This site posed two chemical problems at once. One part was a helix, with alanines and leucines to be covered among charged and polar neighbours. The other was the edge of a β-strand, whose backbone offered hydrogen bonds to a chain lying in register beside it. The target was a receptor ligand binding region domain-containing protein, possibly just one domain of it, and the binder was a 125-residue nanobody.

Target sequence: MPNEHRPRPHRAVALALAVMALGLGGCSTHPPEKKKGQILAEALAKTPNPTQARELVTVTIPSHGALADQLAIASGGGANATQLAALLSQVARSSTPRVLVIGGAPALDAAVMQGALKGQRLEGLQVIFAGLPEQEADIATLVRAAGARFDFVSRQ

Starting nanobody: EVQLVESGGRLVRTGGSLRLSCAASGYTSNPYLDGWFRQAPGKEREVVAAIYSPDDSTWYADSVKGRFTISRDNAKNTVYLQMNSLKPEDTAVYYCARIVLIPGTPTVPTLYAYWGQGTQVTVSS

Here is the predicted structure of the unmutated complex.
Amino acid sequence: MPNEHRPRPHRAVALALAVMALGLGGCSTHPPEKKKGQILAEALAKTPNPTQARELVTVTIPSHGALADQLAIASGGGANATQLAALLSQVARSSTPRVLVIGGAPALDAAVMQGALKGQRLEGLQVIFAGLPEQEADIATLVRAAGARFDFVSRQ
Amino acid sequence: EVQLVESGGRLVRTGGSLRLSCAASGYTSNPYLDGWFRQAPGKEREVVAAIYSPDDSTWYADSVKGRFTISRDNAKNTVYLQMNSLKPEDTAVYYCARIVLIPGTPTVPTLYAYWGQGTQVTVSS
Repeated sequence: MPNEHRPRPHRAVALALAVMALGLGGCSTHPPEKKKGQILAEALAKTPNPTQARELVTVTIPSHGALADQLAIASGGGANATQLAALLSQVARSSTPRVLVIGGAPALDAAVMQGALKGQRLEGLQVIFAGLPEQEADIATLVRAAGARFDFVSRQ
Repeated sequence: EVQLVESGGRLVRTGGSLRLSCAASGYTSNPYLDGWFRQAPGKEREVVAAIYSPDDSTWYADSVKGRFTISRDNAKNTVYLQMNSLKPEDTAVYYCARIVLIPGTPTVPTLYAYWGQGTQVTVSS
């Protein structure tokens, strides 16, 4: 029996959550991540007719750990959002107006995408977002509000 | 520049087998993924199978898993799709592609896809 005398909430909560999830043993509560090659191939399948779609600009939303991500979220996506906004505008005006955005942590993704798309007019751009299925609706809303086409690839 | 040429598409009966070939010309120095895609009339193009150049790891769409096998012959610079237990829903134009991640500026990597012309596979009842 574990010693119940006043365990720290962080340690006790983590064990209780693991035990609650593990009421099912070592079962994963997340489907396995797709390999990067599969994500890239599925994204490419979303692009226009093969004779026209030879190039796809690819960007990943980087996570720098929980603290750095929270600071970026608090600042509307931070530098990631600023850099992505510039990239989206540049690609939207290119001869191949398509971009694949590979998400990372969901809360960071939401902040970065919101910050990058706010106030943008990106008609003609195709944004393919590779993320978790629960992100699709919210990210689609942000992309479409900027006038861009949205396509989704599950990372799972 | 890489050029890809598919061959082997034809009419086959349900339950039959067919092997597609994709011969690549040109050299690819970066890691790449070779893939088979298909598009049936009025449908979106979908990934069927892929093989990753450094380690030959493979991926298959759920709809073909257990029936199709992708393989590569490096000496011939050729990728194959062995299709067994064919069904009418496998009817499509099949395309091969080589997918290379080309470093761009330090912040903008870019995928290049080199496509073949397509080969028709028709599976009759």

All structures and outcomes here were computed, and none was measured. Numbering runs sequentially along each chain and follows no antibody scheme.

In the starting model, binder residues L33, F37, V47, W59 and I99 covered the target helix from G37 to A45, while R45 and W115 reached the loop after it. CDR3 ran beside the strand, with P109, L111 and A113 making backbone hydrogen bonds to target T58, L56 and R54, respectively. Each variant was made from, and compared with, the best design so far, which I call the reference.

## Variant 1: S57D

Binder S57, in CDR2, had no consistent contact with the target. With S57D introduced, binding was predicted to stay about the same, and the reference was unchanged. The aspartate formed a salt bridge with target K35, but such a pair may recover little more than the cost of taking water away from both charges.

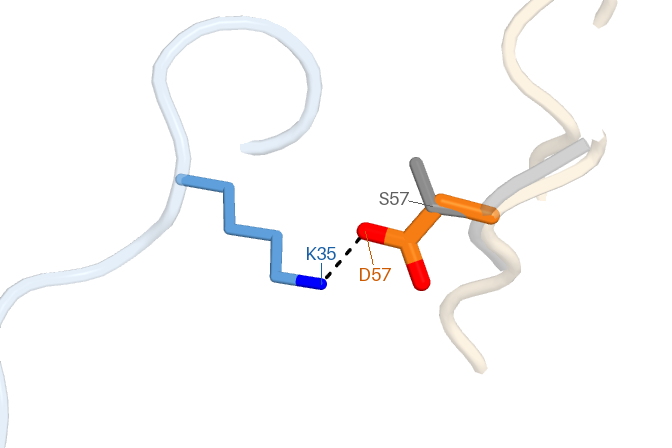
S57D beside target K35, with the old side chain in gray, the new one in orange and the target in blue. Only one of the repeated predictions is pictured each time, with dashes for its possible hydrogen bonds; the discussion ignores those that don't recur across predictions.

## Variant 2: L101H

Binder L101, in CDR3, only grazed target K36. The L101H variant was predicted to engage the target less strongly than the reference did. Histidine found no lasting partner. Elsewhere some contacts formed, but binder I99 and L111 lost their packing against target A41 and L56. The leucine may have helped to position the loop despite touching so little itself.

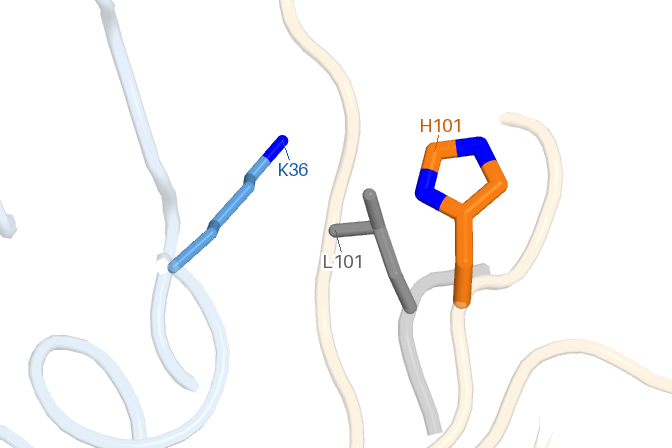
L101H, shown with target K36.

## Variant 3: L33I and A113M

Binder L33, in CDR1, rested against target G37, while A113 touched target L44 and bonded to the backbone of R54. Predicted affinity after L33I and A113M stood below that of the reference. The complex could not be modelled reliably, so there were no new contacts to read. Either branching at 33 or extra length at 113 could have spoiled the fit.

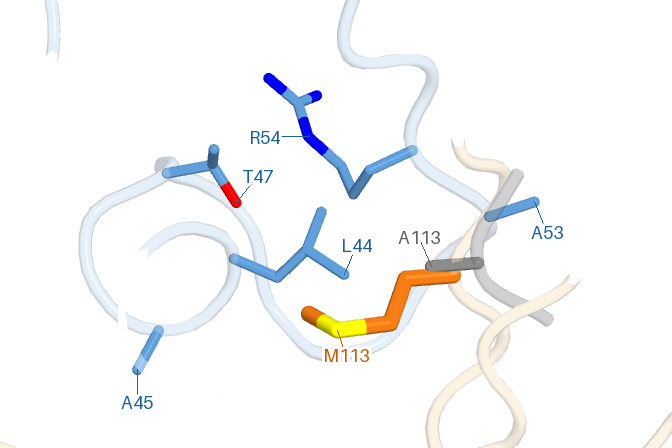
A113M among target L44, A45, T47, A53 and R54.

## Variant 4: A113E

Here binder A113, with its methyl against target L44, changed alone. With A113E, the binder was computed to underperform the reference by a wide margin. No trustworthy placement emerged. I suspect that a long, charged side chain was hard to accommodate beside a leucine while keeping the backbone paired with target R54.

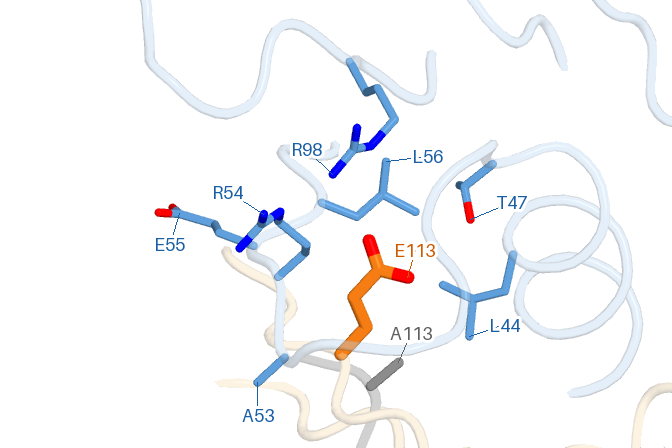
A113E with nearby target residues, including L44, R54, E55 and L56.

## Variant 5: N30S

Binder N30, in CDR1, had no regular partner on the target. Swapping in N30S left predicted binding much like that of the reference, and the mutation was not kept. Serine also stayed out of contact, as one would expect for a position outside the interface.

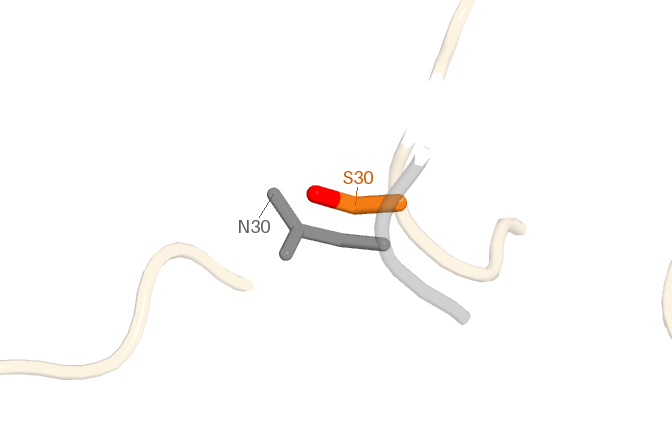
N30S, with no target residue near enough to be drawn.

## Variant 6: A113Q

This mutation put glutamine in place of binder A113, next to target L44 and R54. On the prediction, I'd call A113Q a heavy loss for binding. The placement of the binder was again uncertain. Since neutral glutamine fared much as glutamate had, charge alone was an unlikely explanation, and size was the feature that both shared with methionine.

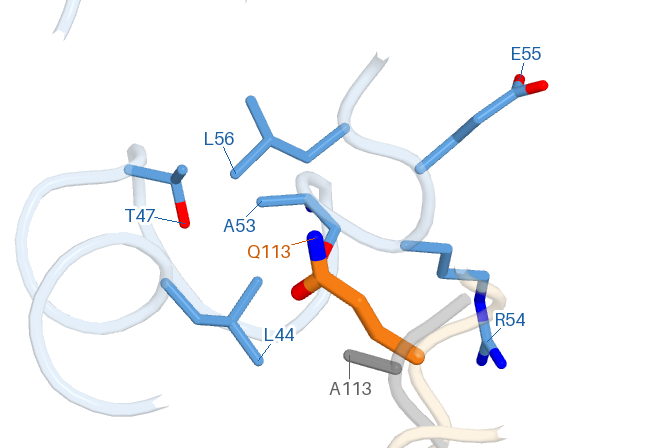
A113Q laid onto the earlier design's pose, with target L44, T47, A53, R54, E55 and L56.

## Variant 7: P54G and T110V

Binder P54, in CDR2, made no persistent contact, and T110, in CDR3, brushed the target strand from E55 to T58. With P54G and T110V introduced, binding was predicted to improve, and this variant became the reference.

G54 remained out of contact, while V110 settled against target E55. Binder E1 gained a salt bridge to target R54, and binder R45 lost its bond to the backbone of target L44. Valine suits an extended chain and has no hydroxyl to desolvate, which may have helped, but the two mutations were not tested separately.

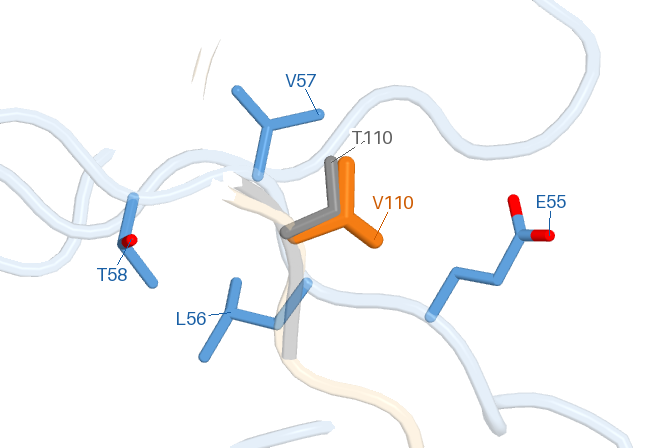
T110V alongside target E55, L56, V57 and T58.

## Variant 8: V110K and A113Q

Binder V110 now lay against target E55, and A113 still met target L44 and R54. The V110K and A113Q variant was modelled as engaging the target far less strongly than the reference did.

The lysine only skimmed the strand and made no salt bridge with E55. Q113 touched target R54 and bonded to the backbone of A53, but the backbone pairing with R54 was gone. The binder shifted, taking its F37 off target A41 and A45. A113Q had already been costly alone and could account for this result, leaving the effect of lysine unresolved.

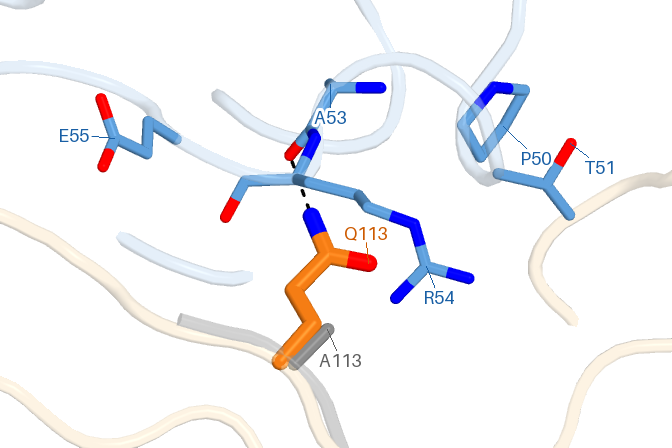
A113Q with the old binder laid onto the new pose, near target P50, T51, A53, R54 and E55.

## Variant 9: L101D

Binder L101, at the fringe of target K36, became aspartate. Computed affinity after L101D stood far below that of the reference. Aspartate made only glancing contact with that lysine, and the binder moved, losing among other contacts its E1 salt bridge to target R54 and its V108 packing against target V57. Together with the histidine result, this suggested that position 101 needed nonpolar character, even with a positive charge nearby.

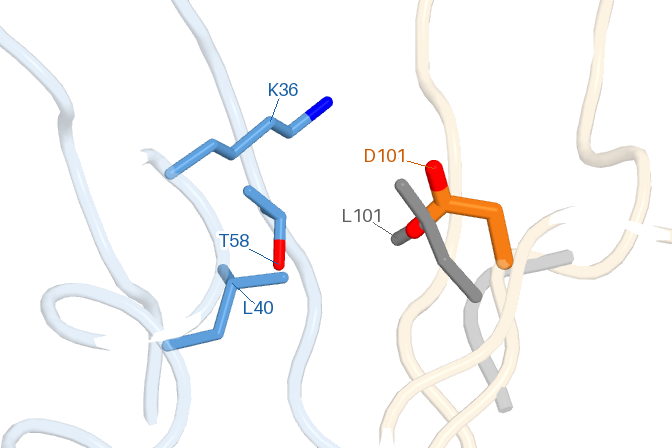
L101D with target K36, L40 and T58.

## Variant 10: L111P and Y112F

Binder L111 sat against target L40 and L56 and paired with the L56 backbone, while Y112 touched and hydrogen-bonded to target E55. With L111P and Y112F, the binder was predicted to underperform the reference badly.

P111 kept both partners and a backbone bond, and F112 lay against target R54 and E55 without the hydrogen bond. The pose shifted, and several other contacts were lost. Proline has no amide hydrogen and generally fits a paired strand poorly, so I suspect it, although the missing hydroxyl could also have contributed.

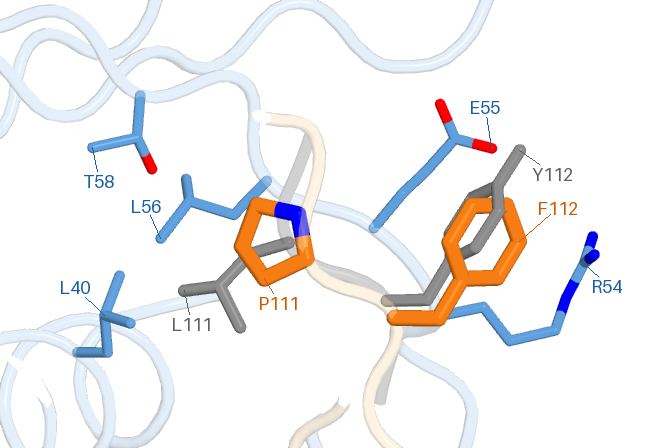
L111P and Y112F with target L40, R54, E55, L56 and T58.

## Variant 11: P109W

Binder P109 held target T58 through a backbone hydrogen bond alone. Swapping in P109W gave a stronger predicted binder, which became the reference.

Tryptophan kept that bond and spread over target T58, T60 and I102. As the pose adjusted, binder T107 paired with the backbone of target T60 and touched P62, although binder V108 left target V57 and Y112 lost its hydrogen bond to target E55. The gain probably came from the indole covering surface that proline could not reach, together with longer strand pairing.

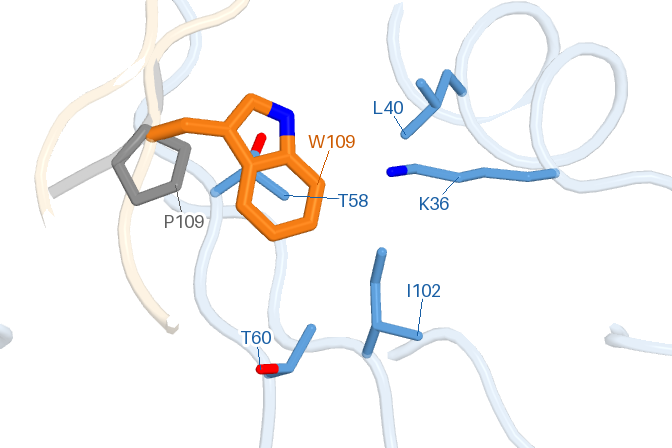
P109W among target K36, L40, T58, T60 and I102.

## Variant 12: V108W and L111M

Binder V108 contacted target V59 and L87, and L111 contacted target L40 and L56. I'd call V108W with L111M a large predicted loss for binding. In a shifted pose, W108 met target V13, V57 and V59 but left L87, while M111 kept the leucine's contacts and added target L44. Reaching more residues evidently did not ensure a better fit. The bulk of tryptophan or the flexibility of methionine may have been responsible.

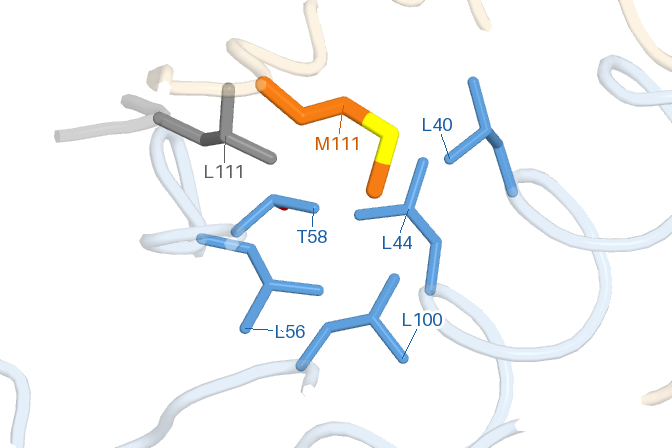
L111M with target L40, L44, L56, T58 and L100.

## Variant 13: V100P and W109P

Binder V100 had no stable target contact, whereas W109 covered target T58, T60 and I102. With V100P and W109P introduced, binding was expected to weaken greatly. P109 still bonded to T58, but the indole packing disappeared, as did the hold of binder T107 on target T60 and P62. That reversal offered a likely explanation, and any added strain from proline at 100 could not be separated from it.

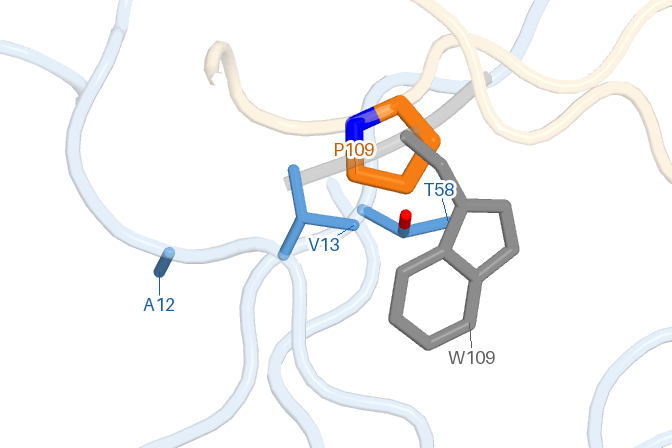
W109P with the old binder laid onto the new pose, showing target A12, V13 and T58.

## Variant 14: V108T and W109P

These mutations replaced binder V108, against target V59 and L87, and W109, against target T58, T60 and I102. Modelled affinity after V108T and W109P stood below that of the reference. Threonine retained only L87, proline kept its bonding to T58, and binder T107 again let go of the target. The drop was milder than in the previous variant, but that did not establish a benefit from threonine.

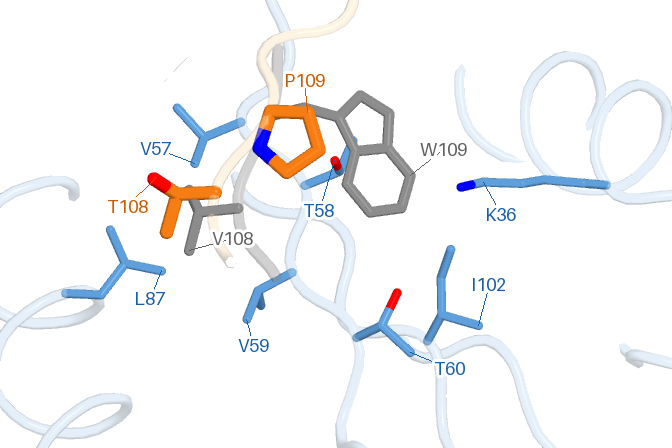
W109P and V108T with target residues including T58, V59, T60, L87 and I102.

## Variant 15: T107P

Binder T107 paired with the backbone of target T60 and touched P62. With T107P, the binder was predicted to perform like the reference, which stayed in place. Proline kept both interactions and added target V59, while binder V108 lost target L87 as the pose moved. Presumably the backbone bond used the carbonyl of residue 107, which proline could still supply.

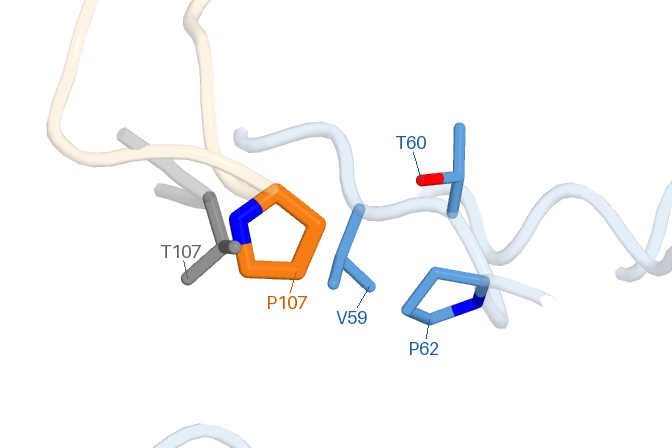
T107P beside target V59, T60 and P62.

## Variant 16: Y112W

Binder Y112 lay against target R54 and E55, by now without its hydrogen bond. The Y112W variant was predicted to engage the target more strongly than the reference did, and it took over that role.

Tryptophan had the same two partners, but the binder resettled on the helix. Its L33, V47 and R45 gained target A41, A45 and T51, respectively, while F37 left both alanines and V47 left A41. A broader ring may have covered the arginine and glutamate side chains better, though the repositioning could have mattered as much.

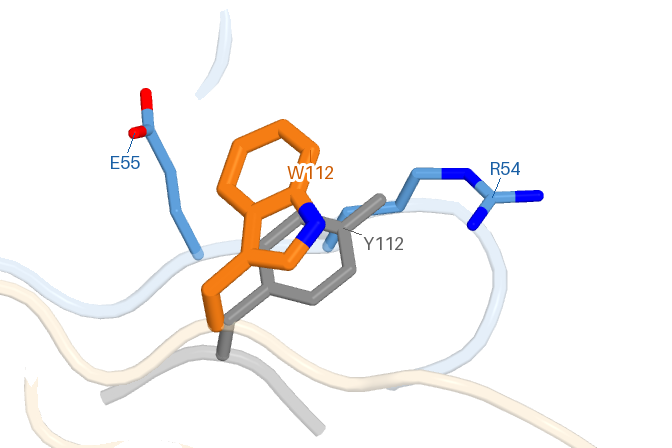
Y112W against target R54 and E55.

## Variant 17: T107A

Binder T107 still bonded to the backbone of target T60 and rested on P62. Swapping in T107A left predicted binding level with the reference, so threonine was retained. Alanine lost the P62 contact but kept the bond. As with proline, the main chain seemed to matter more here than the side chain.

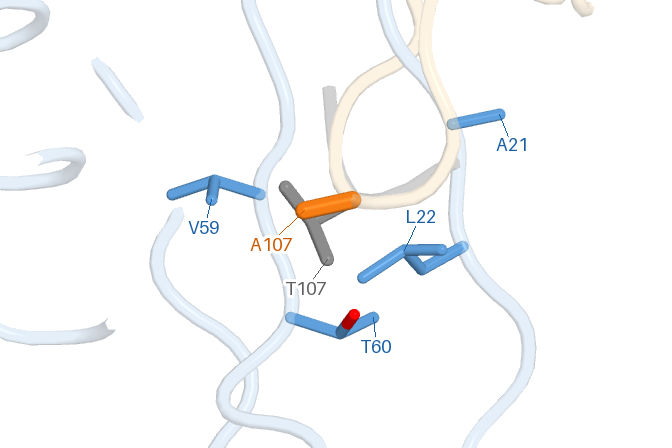
T107A with the old binder laid onto the new pose, showing target A21, L22, V59 and T60.

## Variant 18: W109P

Binder W109, lying across target T58, T60 and I102, was returned to proline with no accompanying mutation. I'd call W109P a major loss in predicted binding, and it was not kept. The backbone bond to T58 survived, but the side-chain packing vanished and the contacts along the helix rearranged. This isolated position 109 and supported the idea that its indole helped to seat the whole binder.

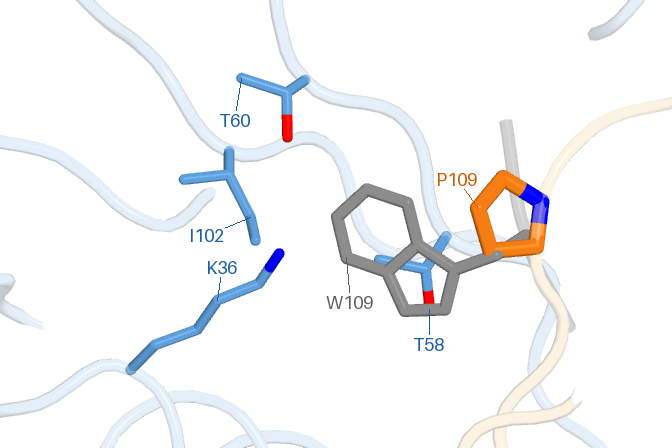
W109P with target K36, T58, T60 and I102.

## What the predictions favored

The best design was variant 16, which carried P54G, P109W, T110V and Y112W. It was predicted to bind far better than the starting nanobody, and its interface was modelled with confidence.

Final sequence: EVQLVESGGRLVRTGGSLRLSCAASGYTSNPYLDGWFRQAPGKEREVVAAIYSGDDSTWYADSVKGRFTISRDNAKNTVYLQMNSLKPEDTAVYYCARIVLIPGTPTVWVLWAYWGQGTQVTVSS

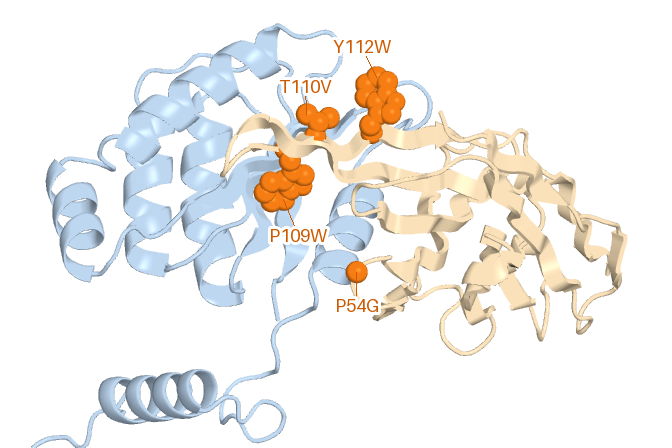
The whole final complex, with the target in pale blue, the binder in pale orange and the side chains that differ from the start as orange spheres.

The predictions favored a CDR3 that extended the target's sheet, with binder positions 107, 109, 111 and 113 pairing with the backbone of target T60, T58, L56 and R54. Along that stretch they preferred tryptophan at 109, over target T58, T60 and I102, and at 112, against target R54 and E55. Aliphatic residues at 108, 110 and 111 suited the models, although these positions were only ever changed alongside another. Alanine remained the best residue tried at 113, as did leucine at 101, which ended up against target L40. Binder L33, V47, Y52, W59 and I99 covered the helix, and F37, R45 and W115 met target P50, but none of these was tested individually.

The predictions argued against long side chains at 113, polar or charged ones at 101, and proline at 109. With less certainty, they also disfavored proline or methionine at 111 and tryptophan at 108. Changes at 30, 57 and 107 made little difference, and placing a charge near an opposite one on the target never brought a predicted gain. What the models rewarded was intact backbone pairing, with broad aromatic side chains where there was surface for them to cover.